Biochemist: We have an 84-residue minibinder against bacterial ribosomal RNA large subunit methyltransferase H.

The target sequence is MKRVEILVVGRLKERGLRALCDDYYRRCKQSIEVHEREVSSIEDVARDLERGRRAFVVALDERGEQLTSRDFAARLASWRARADASRLVFLVGGADGLGDALRARADATISLSTMTLAHRVARVVFAEQLYRAVSIQQGAPYHRD

The starting design is GGRDDADDRAERLVELMARVMHRLDELNEEYRREAEKGGLTPETEERFRRRYDDFLRELREFFRELAELDEEDEEAARRFRRRR

A model of the two together, with the target as the first chain:
């Protein structure tokens, strides 16, 4: 799958932060096409997942599996290669999180940090981590050991 | 007031980060051009490594400052709700 979808509960009000996220998504373009959508509620997320084609769903949650950047890059490649789904969808919750129902529906749950992240930080951190994973896969200089 | 001040700090922080991201563009372009000239010497590779590490250090500071602003906003919101 070349397309990666991000469903985010809530709005980034700061236009500069949205632009920064979009900048990181644009930098992924040679590897993946990132499509982010802001939705009003977790119920809207559930509706999108039910209406669309079969999705492999990855939830971002503080209780999820904590991955190194290399682990995330490997997982991303593996999830993109799946034949049993036509969409790869990341879920990013708002201030109240994703809720138990969406966590239970997710095919995988990962954590970006051992600390609880506020919604502004979580959005920008995820955008950066996605670009970092792409850079690792490509052997680009942005992330090197 | 206080909310407008926090919004101003966030906008200034993001504007500074936008300039830092422009340096990333320049760094990537310079690295690409040097690699196309027939590869990089180990010495040049190490200089680029340090420049990328410096960028990533600035990015971590940006995330730390942004997280501090988010915590301040959440604390202020809790105080406002308690008055009700």
């Amino acid at each position: 799958m070349k397309r990666v979808e991000i469903l985010v509960v809530g709005r980034l009000k700061e236009r500069g932060l949205r632009a920064l996220c979009d900048d990181y998504y644009r930098r992924c373009k040679q590897s993946i096409e990132v499509h982010e959508r802001e939705v009003s509620s977790i119920e809207d997320v559930a509706r999108d997942l039910e209406r669309g084609r079969r999705a492999f769903v990855v939830a971002l949650d503080e209780r999820g599996e904590q991955l190194t950047s290399r682990d995330f890059a490997a997982r991303l490649a593996s999830w993109r290669a799946r034949a049993d789904a036509s969409r790869l969808v990341f879920l990013v919750g708002g201030a109240d999180g994703l809720g138990d129902a969406l966590r239970a529906r997710a095919d995988a749950t990962i954590s970006l940090s051992t600390m609880t992240l506020a919604h502004r930080v979580a959005r920008v951190v995820f955008a950066e981590q996605l670009y970092r994973a792409v850079s690792i896969q490509q052997g680009a200089p942005y992330h090197r050991d | 007031g206080g909310r407008d001040d926090a919004d101003d700090r966030a906008e200034r922080l993001v504007e500074l980060m936008a300039r830092v991201m422009h340096r990333l563009d320049e760094l990537n372009e310079e690295y690409r051009r040097e690699a196309e000239k027939g590869g990089l010497t180990p010495e040049t590779e190490e200089r680029f490594r340090r420049r990328y590490d410096d960028f990533l250090r600035e990015l971590r500071e940006f995330f730390r400052e942004l997280a501090e602003l988010d915590e301040e906003d959440e604390e202020a919101a809790r105080r406002f709700r308690r008055r009700r």

How does it sit?

Structural biologist: All structures and binding effects here are computed, not measured. Two binder helices lay mostly hydrophobic side chains across the target's helices and its loop at Pro141 and Tyr142. Binder Asp25 forms a salt bridge with target Arg27, while binder Asp70 and Asp73 pair with target Arg120.

Biochemist: How do Asp25→Ala and Glu45→Tyr together affect predicted binding?

Structural biologist: It decreases sharply, with no reliable pose. Alanine cannot keep the first helix's salt bridge to target Arg27. That is the likelier cause, since Glu45 has no stable contact, but the pair is not separated.

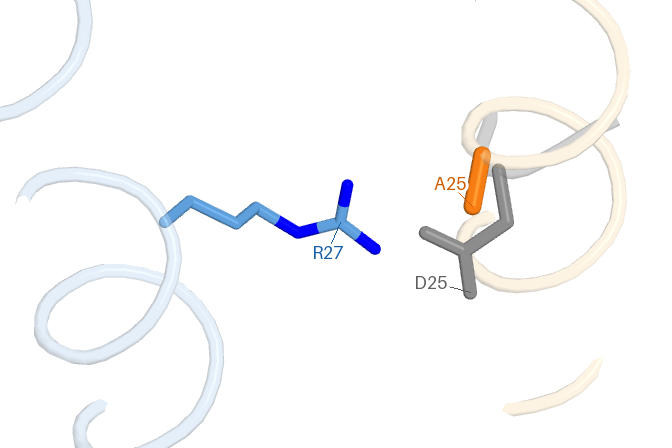
Asp25→Ala overlaid on the parent pose by target Arg27, with the old side chain gray, the new orange and target residues blue. These views use one predicted model apiece and draw its polar contacts as dashes; the text counts only contacts that most of the models share.

Biochemist: Is complex formation favoured by Ala18→Phe?

Structural biologist: Neither favoured nor disfavoured, by prediction, so it is not kept. Ala18 has no lasting contact, whereas the ring reaches target Ala19, Leu20 and Asp23. Binder Met21 loses Leu20, however, so the gain may be merely an exchange.

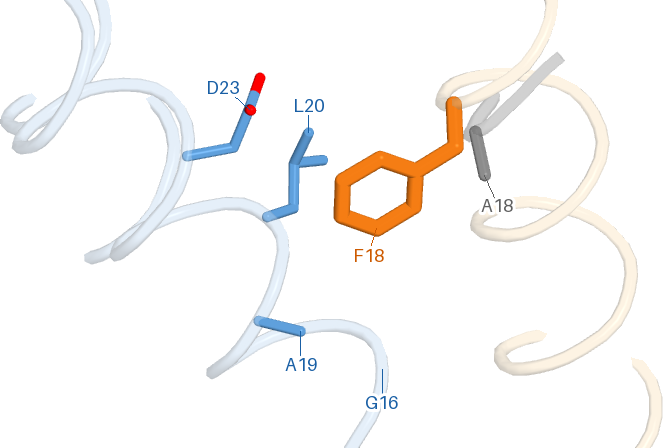
Ala18→Phe with target Gly16, Ala19, Leu20 and Asp23.

Biochemist: Will Ala10→Leu let the binder engage more strongly?

Structural biologist: Yes, much more strongly in the model, and this becomes the parent sequence. On the first helix, alanine only grazes target Arg120; leucine rests against target Glu14 and Leu17. The added nonpolar contact apparently outweighs Asp70's lost hydrogen bond to the backbone of target Val121.

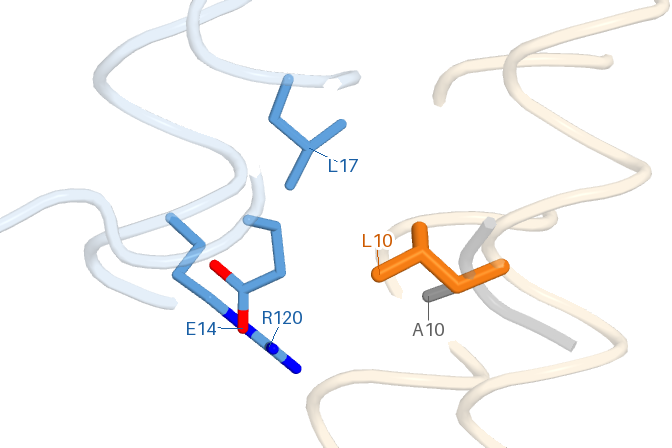
Ala10→Leu with target Glu14, Leu17 and Arg120.

Biochemist: How would you classify Phe63→Leu?

Structural biologist: As a large predicted decrease, without a dependable pose. From the second helix, Phe63 covers target Val124, Val125 and Glu128. Leucine is also hydrophobic, so size or shape may be the difficulty.

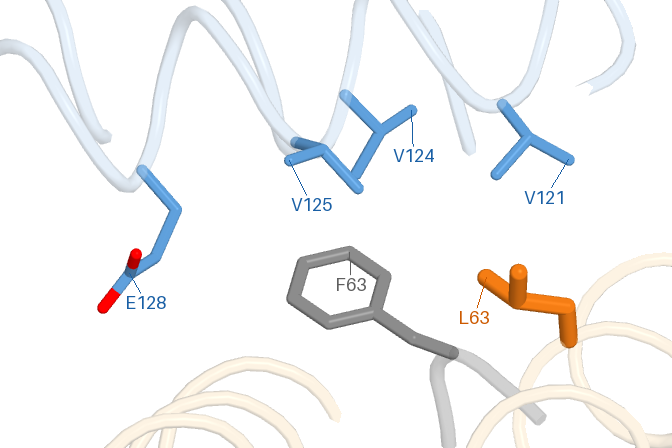
Phe63→Leu with target Val121, Val124, Val125 and Glu128.

Biochemist: Do Leu10→Val and Leu66→Ala favour the complex?

Structural biologist: It is predicted to be strongly disfavoured, and the binder's placement becomes uncertain. Both leucines meet target Leu17, and Leu66 also touches target Val121. Shortening both probably leaves that hydrophobic patch poorly covered.

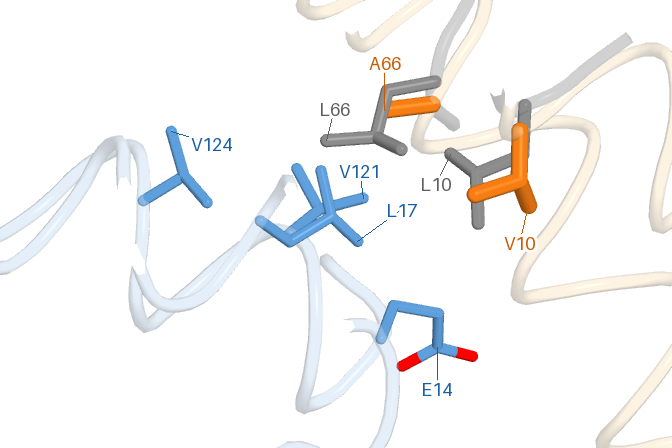
Leu10→Val and Leu66→Ala with target Glu14, Leu17, Val121 and Val124.

Biochemist: Will Tyr31→Glu with Arg49→Glu strengthen engagement?

Structural biologist: No, it is predicted to be far weaker, with no trustworthy pose. Tyr31 lies against target Pro141, and Arg49 against target Arg144. Glutamate might suit that arginine, but it is a poor replacement for a ring against proline. Either substitution could be responsible.

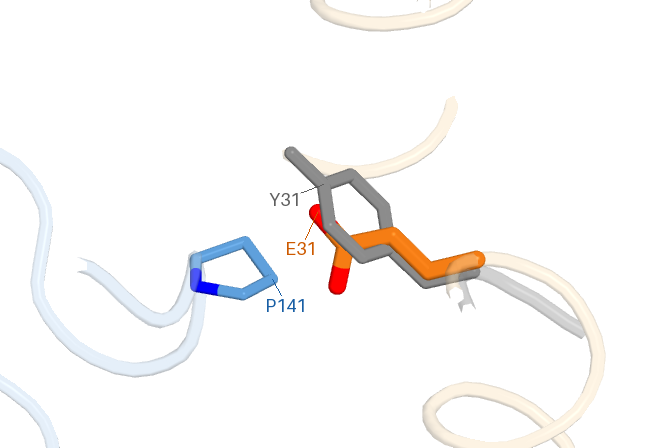
Tyr31→Glu overlaid on the parent pose by target Pro141.

Biochemist: What is the effect of Leu59→Asn with Leu66→Gln?

Structural biologist: Predicted binding drops steeply, and no clear pose emerges. Leu59 leans on target Glu128, and Leu66 on target Leu17 and Val121. Polar amides are presumably costly to bury where these leucines fit.

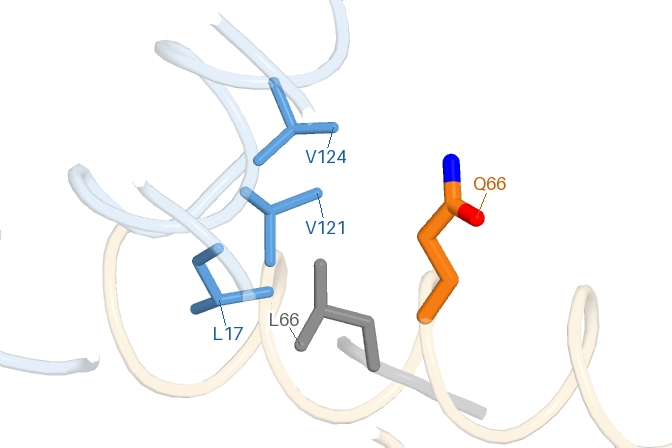
Leu66→Gln overlaid on the parent pose by target Leu17, Val121 and Val124.

Biochemist: Is the complex favoured by Phe62→Ala with Leu66→Tyr?

Structural biologist: It is heavily disfavoured in the prediction, which settles on no pose. Alanine removes the ring touching target Leu20, while tyrosine may crowd target Leu17 and Val121. Their separate effects are unknown.

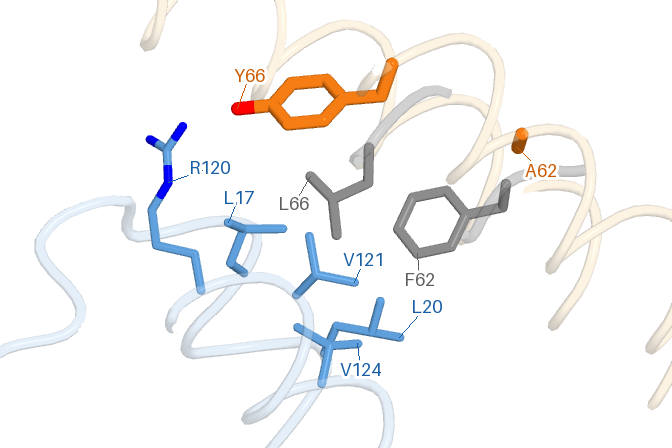
Phe62→Ala and Leu66→Tyr overlaid on the parent pose by target Leu17, Leu20, Arg120, Val121 and Val124.

Biochemist: Will Met21→Ala give stronger engagement?

Structural biologist: No, far weaker by prediction, with no convincing placement. From the first helix, Met21 spans target Leu20, Tyr24 and Arg27, and has a backbone hydrogen bond to Arg27. Alanine retains the backbone, so the long side chain seems to be what matters.

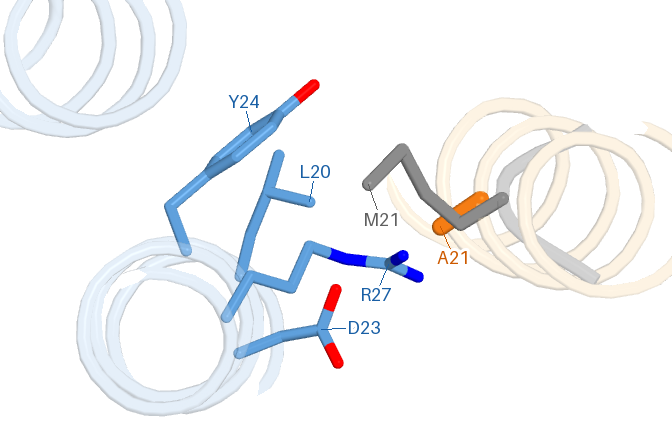
Met21→Ala with target Leu20, Asp23, Tyr24 and Arg27.

Biochemist: How do you classify Asp25→Glu with Arg49→Asp?

Structural biologist: Predicted binding is greatly decreased, and the pose is unresolved. Glutamate keeps the charge that pairs with target Arg27, and aspartate might complement target Arg144, so charge does not explain it. Geometry may matter at either position.

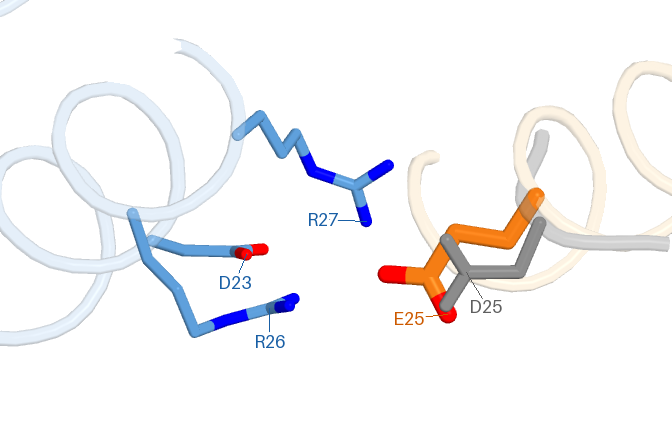
Asp25→Glu overlaid on the parent pose by target Asp23, Arg26 and Arg27.

Biochemist: Does Met21→Arg favour complex formation?

Structural biologist: It is expected to disfavour it strongly, again without a credible pose. Arginine has length, but brings positive charge toward target Leu20, Tyr24 and Arg27. With the alanine result, this suggests the site wants a long, nonpolar side chain.

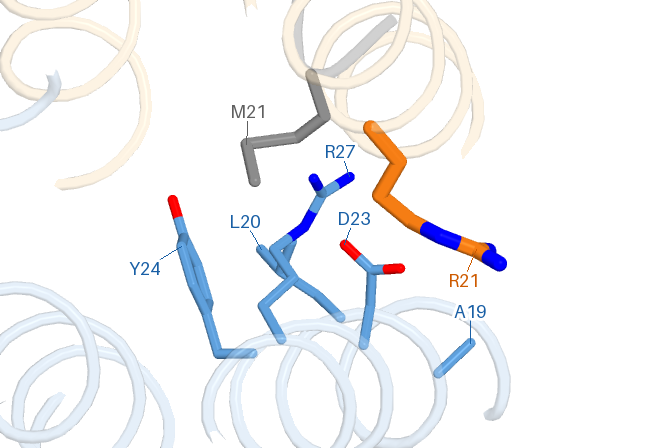
Met21→Arg with target Ala19, Leu20, Asp23, Tyr24 and Arg27.

Biochemist: Will Asn28→Asp with Asp70→Gly tighten engagement?

Structural biologist: No, it is modelled as weaker, though less drastically. Either residue at binder position 28 only brushes target Arg27 and Tyr131. Gly70 gives up the salt bridge to target Arg120 and just skims target Ala118 and Val121. That loss is the likelier cause, despite binder Glu74 now reaching Ala118.

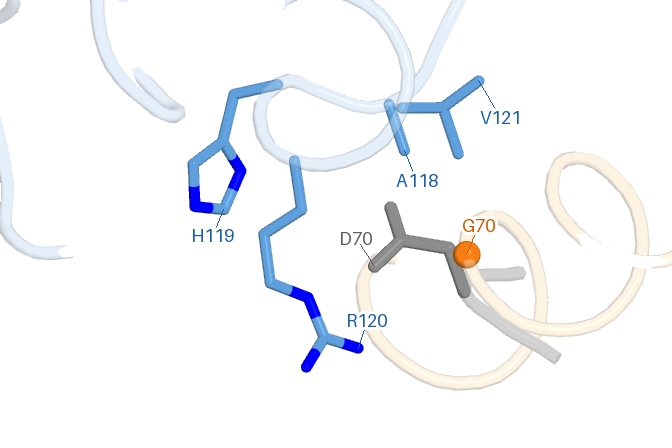
Asp70→Gly with target Ala118, His119, Arg120 and Val121.

Biochemist: What does Leu24→Ile do to binding?

Structural biologist: It decreases it greatly in the prediction, leaving the pose in doubt. Leu24, on the first helix, rests against target Tyr142. Isoleucine is the same size but branches nearer the backbone, which may spoil the fit.

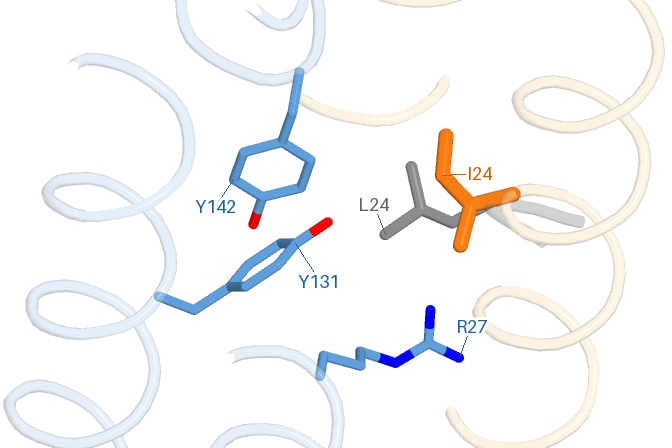
Leu24→Ile with target Arg27, Tyr131 and Tyr142.

Biochemist: Is the complex favoured by Phe63→Ile with Leu69→Trp?

Structural biologist: Strongly favoured, by prediction, and this is the new parent sequence. Ile63 keeps only target Val125 of the ring's partners. But where Leu69 has no stable contact, tryptophan spreads from the second helix over target Glu14, Leu17 and Arg120. That plausibly drives the gain, although binder Val14 loses target Leu17 and binder Asp73 nears the like-charged target Glu14.

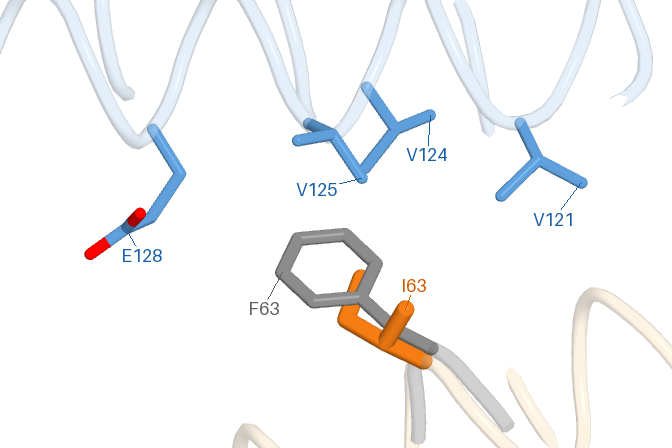
Phe63→Ile with target Val121, Val124, Val125 and Glu128.

Biochemist: Will Trp69→Phe let it engage more strongly?

Structural biologist: No, much less strongly in the model. The smaller ring holds no steady contact, and binder Leu10 also loses target Glu14 and Leu17. Tryptophan therefore matters in this parent, perhaps by both covering the patch and supporting Leu10.

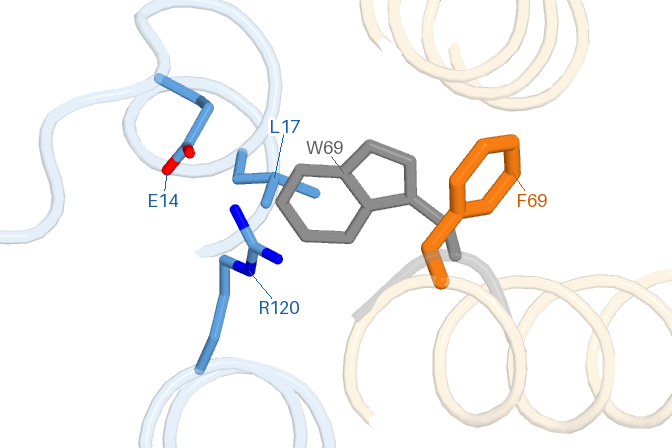
Trp69→Phe with target Glu14, Leu17 and Arg120.

Biochemist: How would you classify Val14→Ala?

Structural biologist: As a large predicted decrease. Binder Val14 sits against target Gly16, whereas Ala14 makes a backbone hydrogen bond to target Tyr24 in a different pose. Valine's bulk over the glycine may help keep the helix in register.

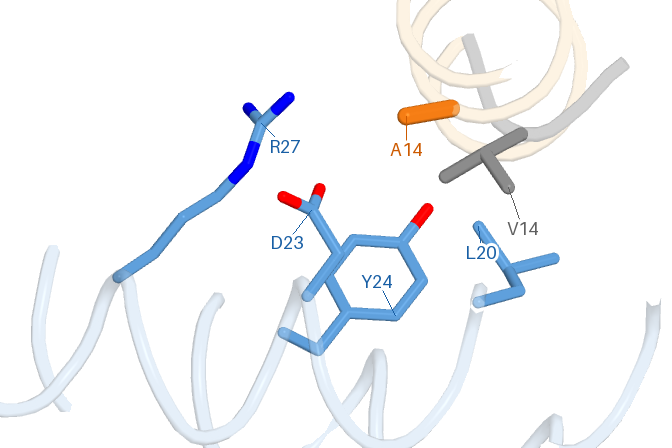
Val14→Ala, with the old binder overlaid on the new pose, by target Leu20, Asp23, Tyr24 and Arg27.

Biochemist: Do Leu24→Arg and Glu45→Gln favour the complex?

Structural biologist: They are predicted to disfavour it strongly. Arg24 trades target Tyr142 for Tyr131 and approaches the positive target Arg27. Gln45 loses the salt bridge that Glu45 makes with target Arg144 in this parent. The pose shifts, and Met21's backbone bond to Arg27 goes. Both substitutions could contribute.

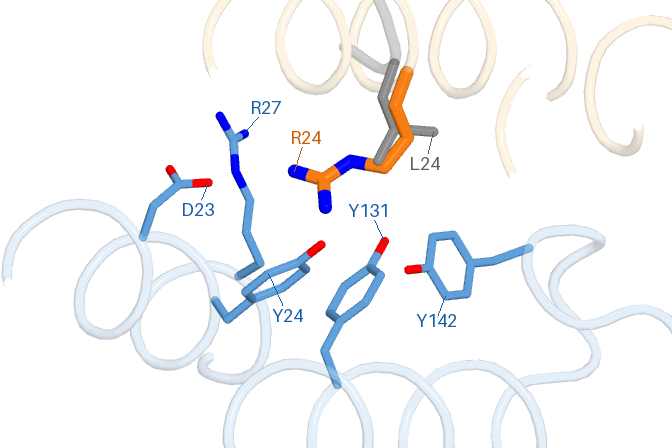
Leu24→Arg with target Asp23, Tyr24, Arg27, Tyr131 and Tyr142.

Biochemist: Will Met21→Ala with Leu56→Pro strengthen engagement?

Structural biologist: No, it is computed to be far weaker. In a different pose, Ala21 touches target Tyr24 and Arg27, with a backbone bond to Tyr24, but loses Leu20. Pro56 lacks leucine's contact with target Tyr142 and may distort the second helix. Met21→Ala is already damaging alone in the earlier parent, so proline's share is unclear.

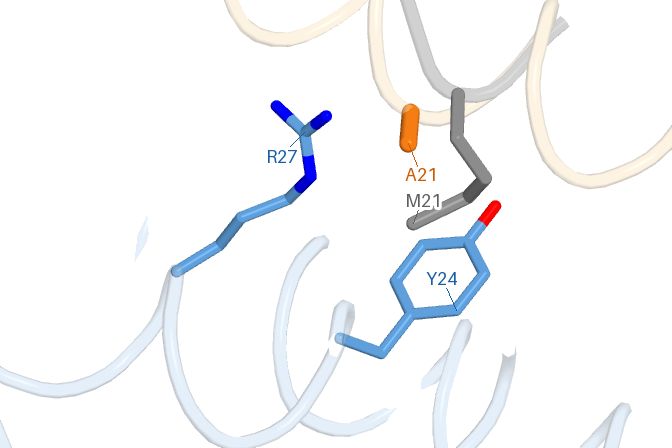
Met21→Ala, with the old binder overlaid on the new pose, by target Tyr24 and Arg27.

Biochemist: Which design comes out best?

Structural biologist: The one carrying Ala10→Leu, Phe63→Ile and Leu69→Trp. It is predicted to bind far better than the start, with a confidently modelled interface.

Its sequence is GGRDDADDRLERLVELMARVMHRLDELNEEYRREAEKGGLTPETEERFRRRYDDFLRELREFIRELAEWDEEDEEAARRFRRRR

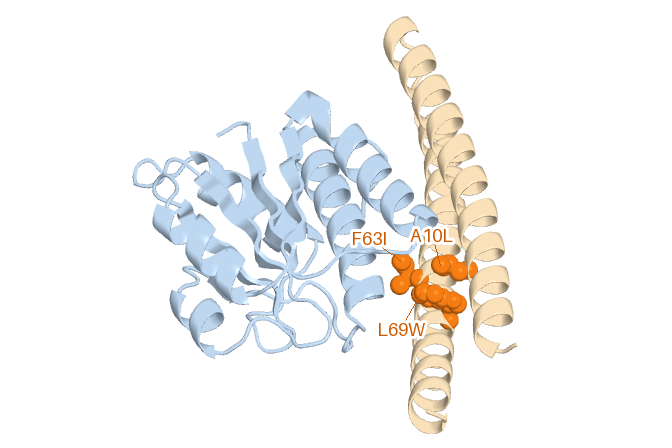
The final complex, with the target pale blue, the binder pale orange and side chains that differ from the start as orange spheres.

Biochemist: So what does this target want from a binder?

Structural biologist: The predictions favor broad hydrophobic cover around target Leu17, from binder Leu10, Trp69 and probably Leu66. They favor valine at binder position 14 against target Gly16, methionine at 21 across target Leu20, Tyr24 and Arg27, and leucine at 24 against target Tyr142. Position 63, facing target Val125, accepts phenylalanine, or isoleucine alongside Trp69, while leucine alone fares badly.

On the less direct evidence of paired substitutions, they favor keeping the binder's Tyr31 and Phe62 rings, its Leu56 and Leu59, and its acids Asp25, Glu45 and Asp70, opposite target Arg27, Arg144 and Arg120 respectively. They disfavor shrinking the main hydrophobic contacts, making them polar, or placing positive charge near target Arg27. Even conservative substitutions can be costly where shape appears to matter.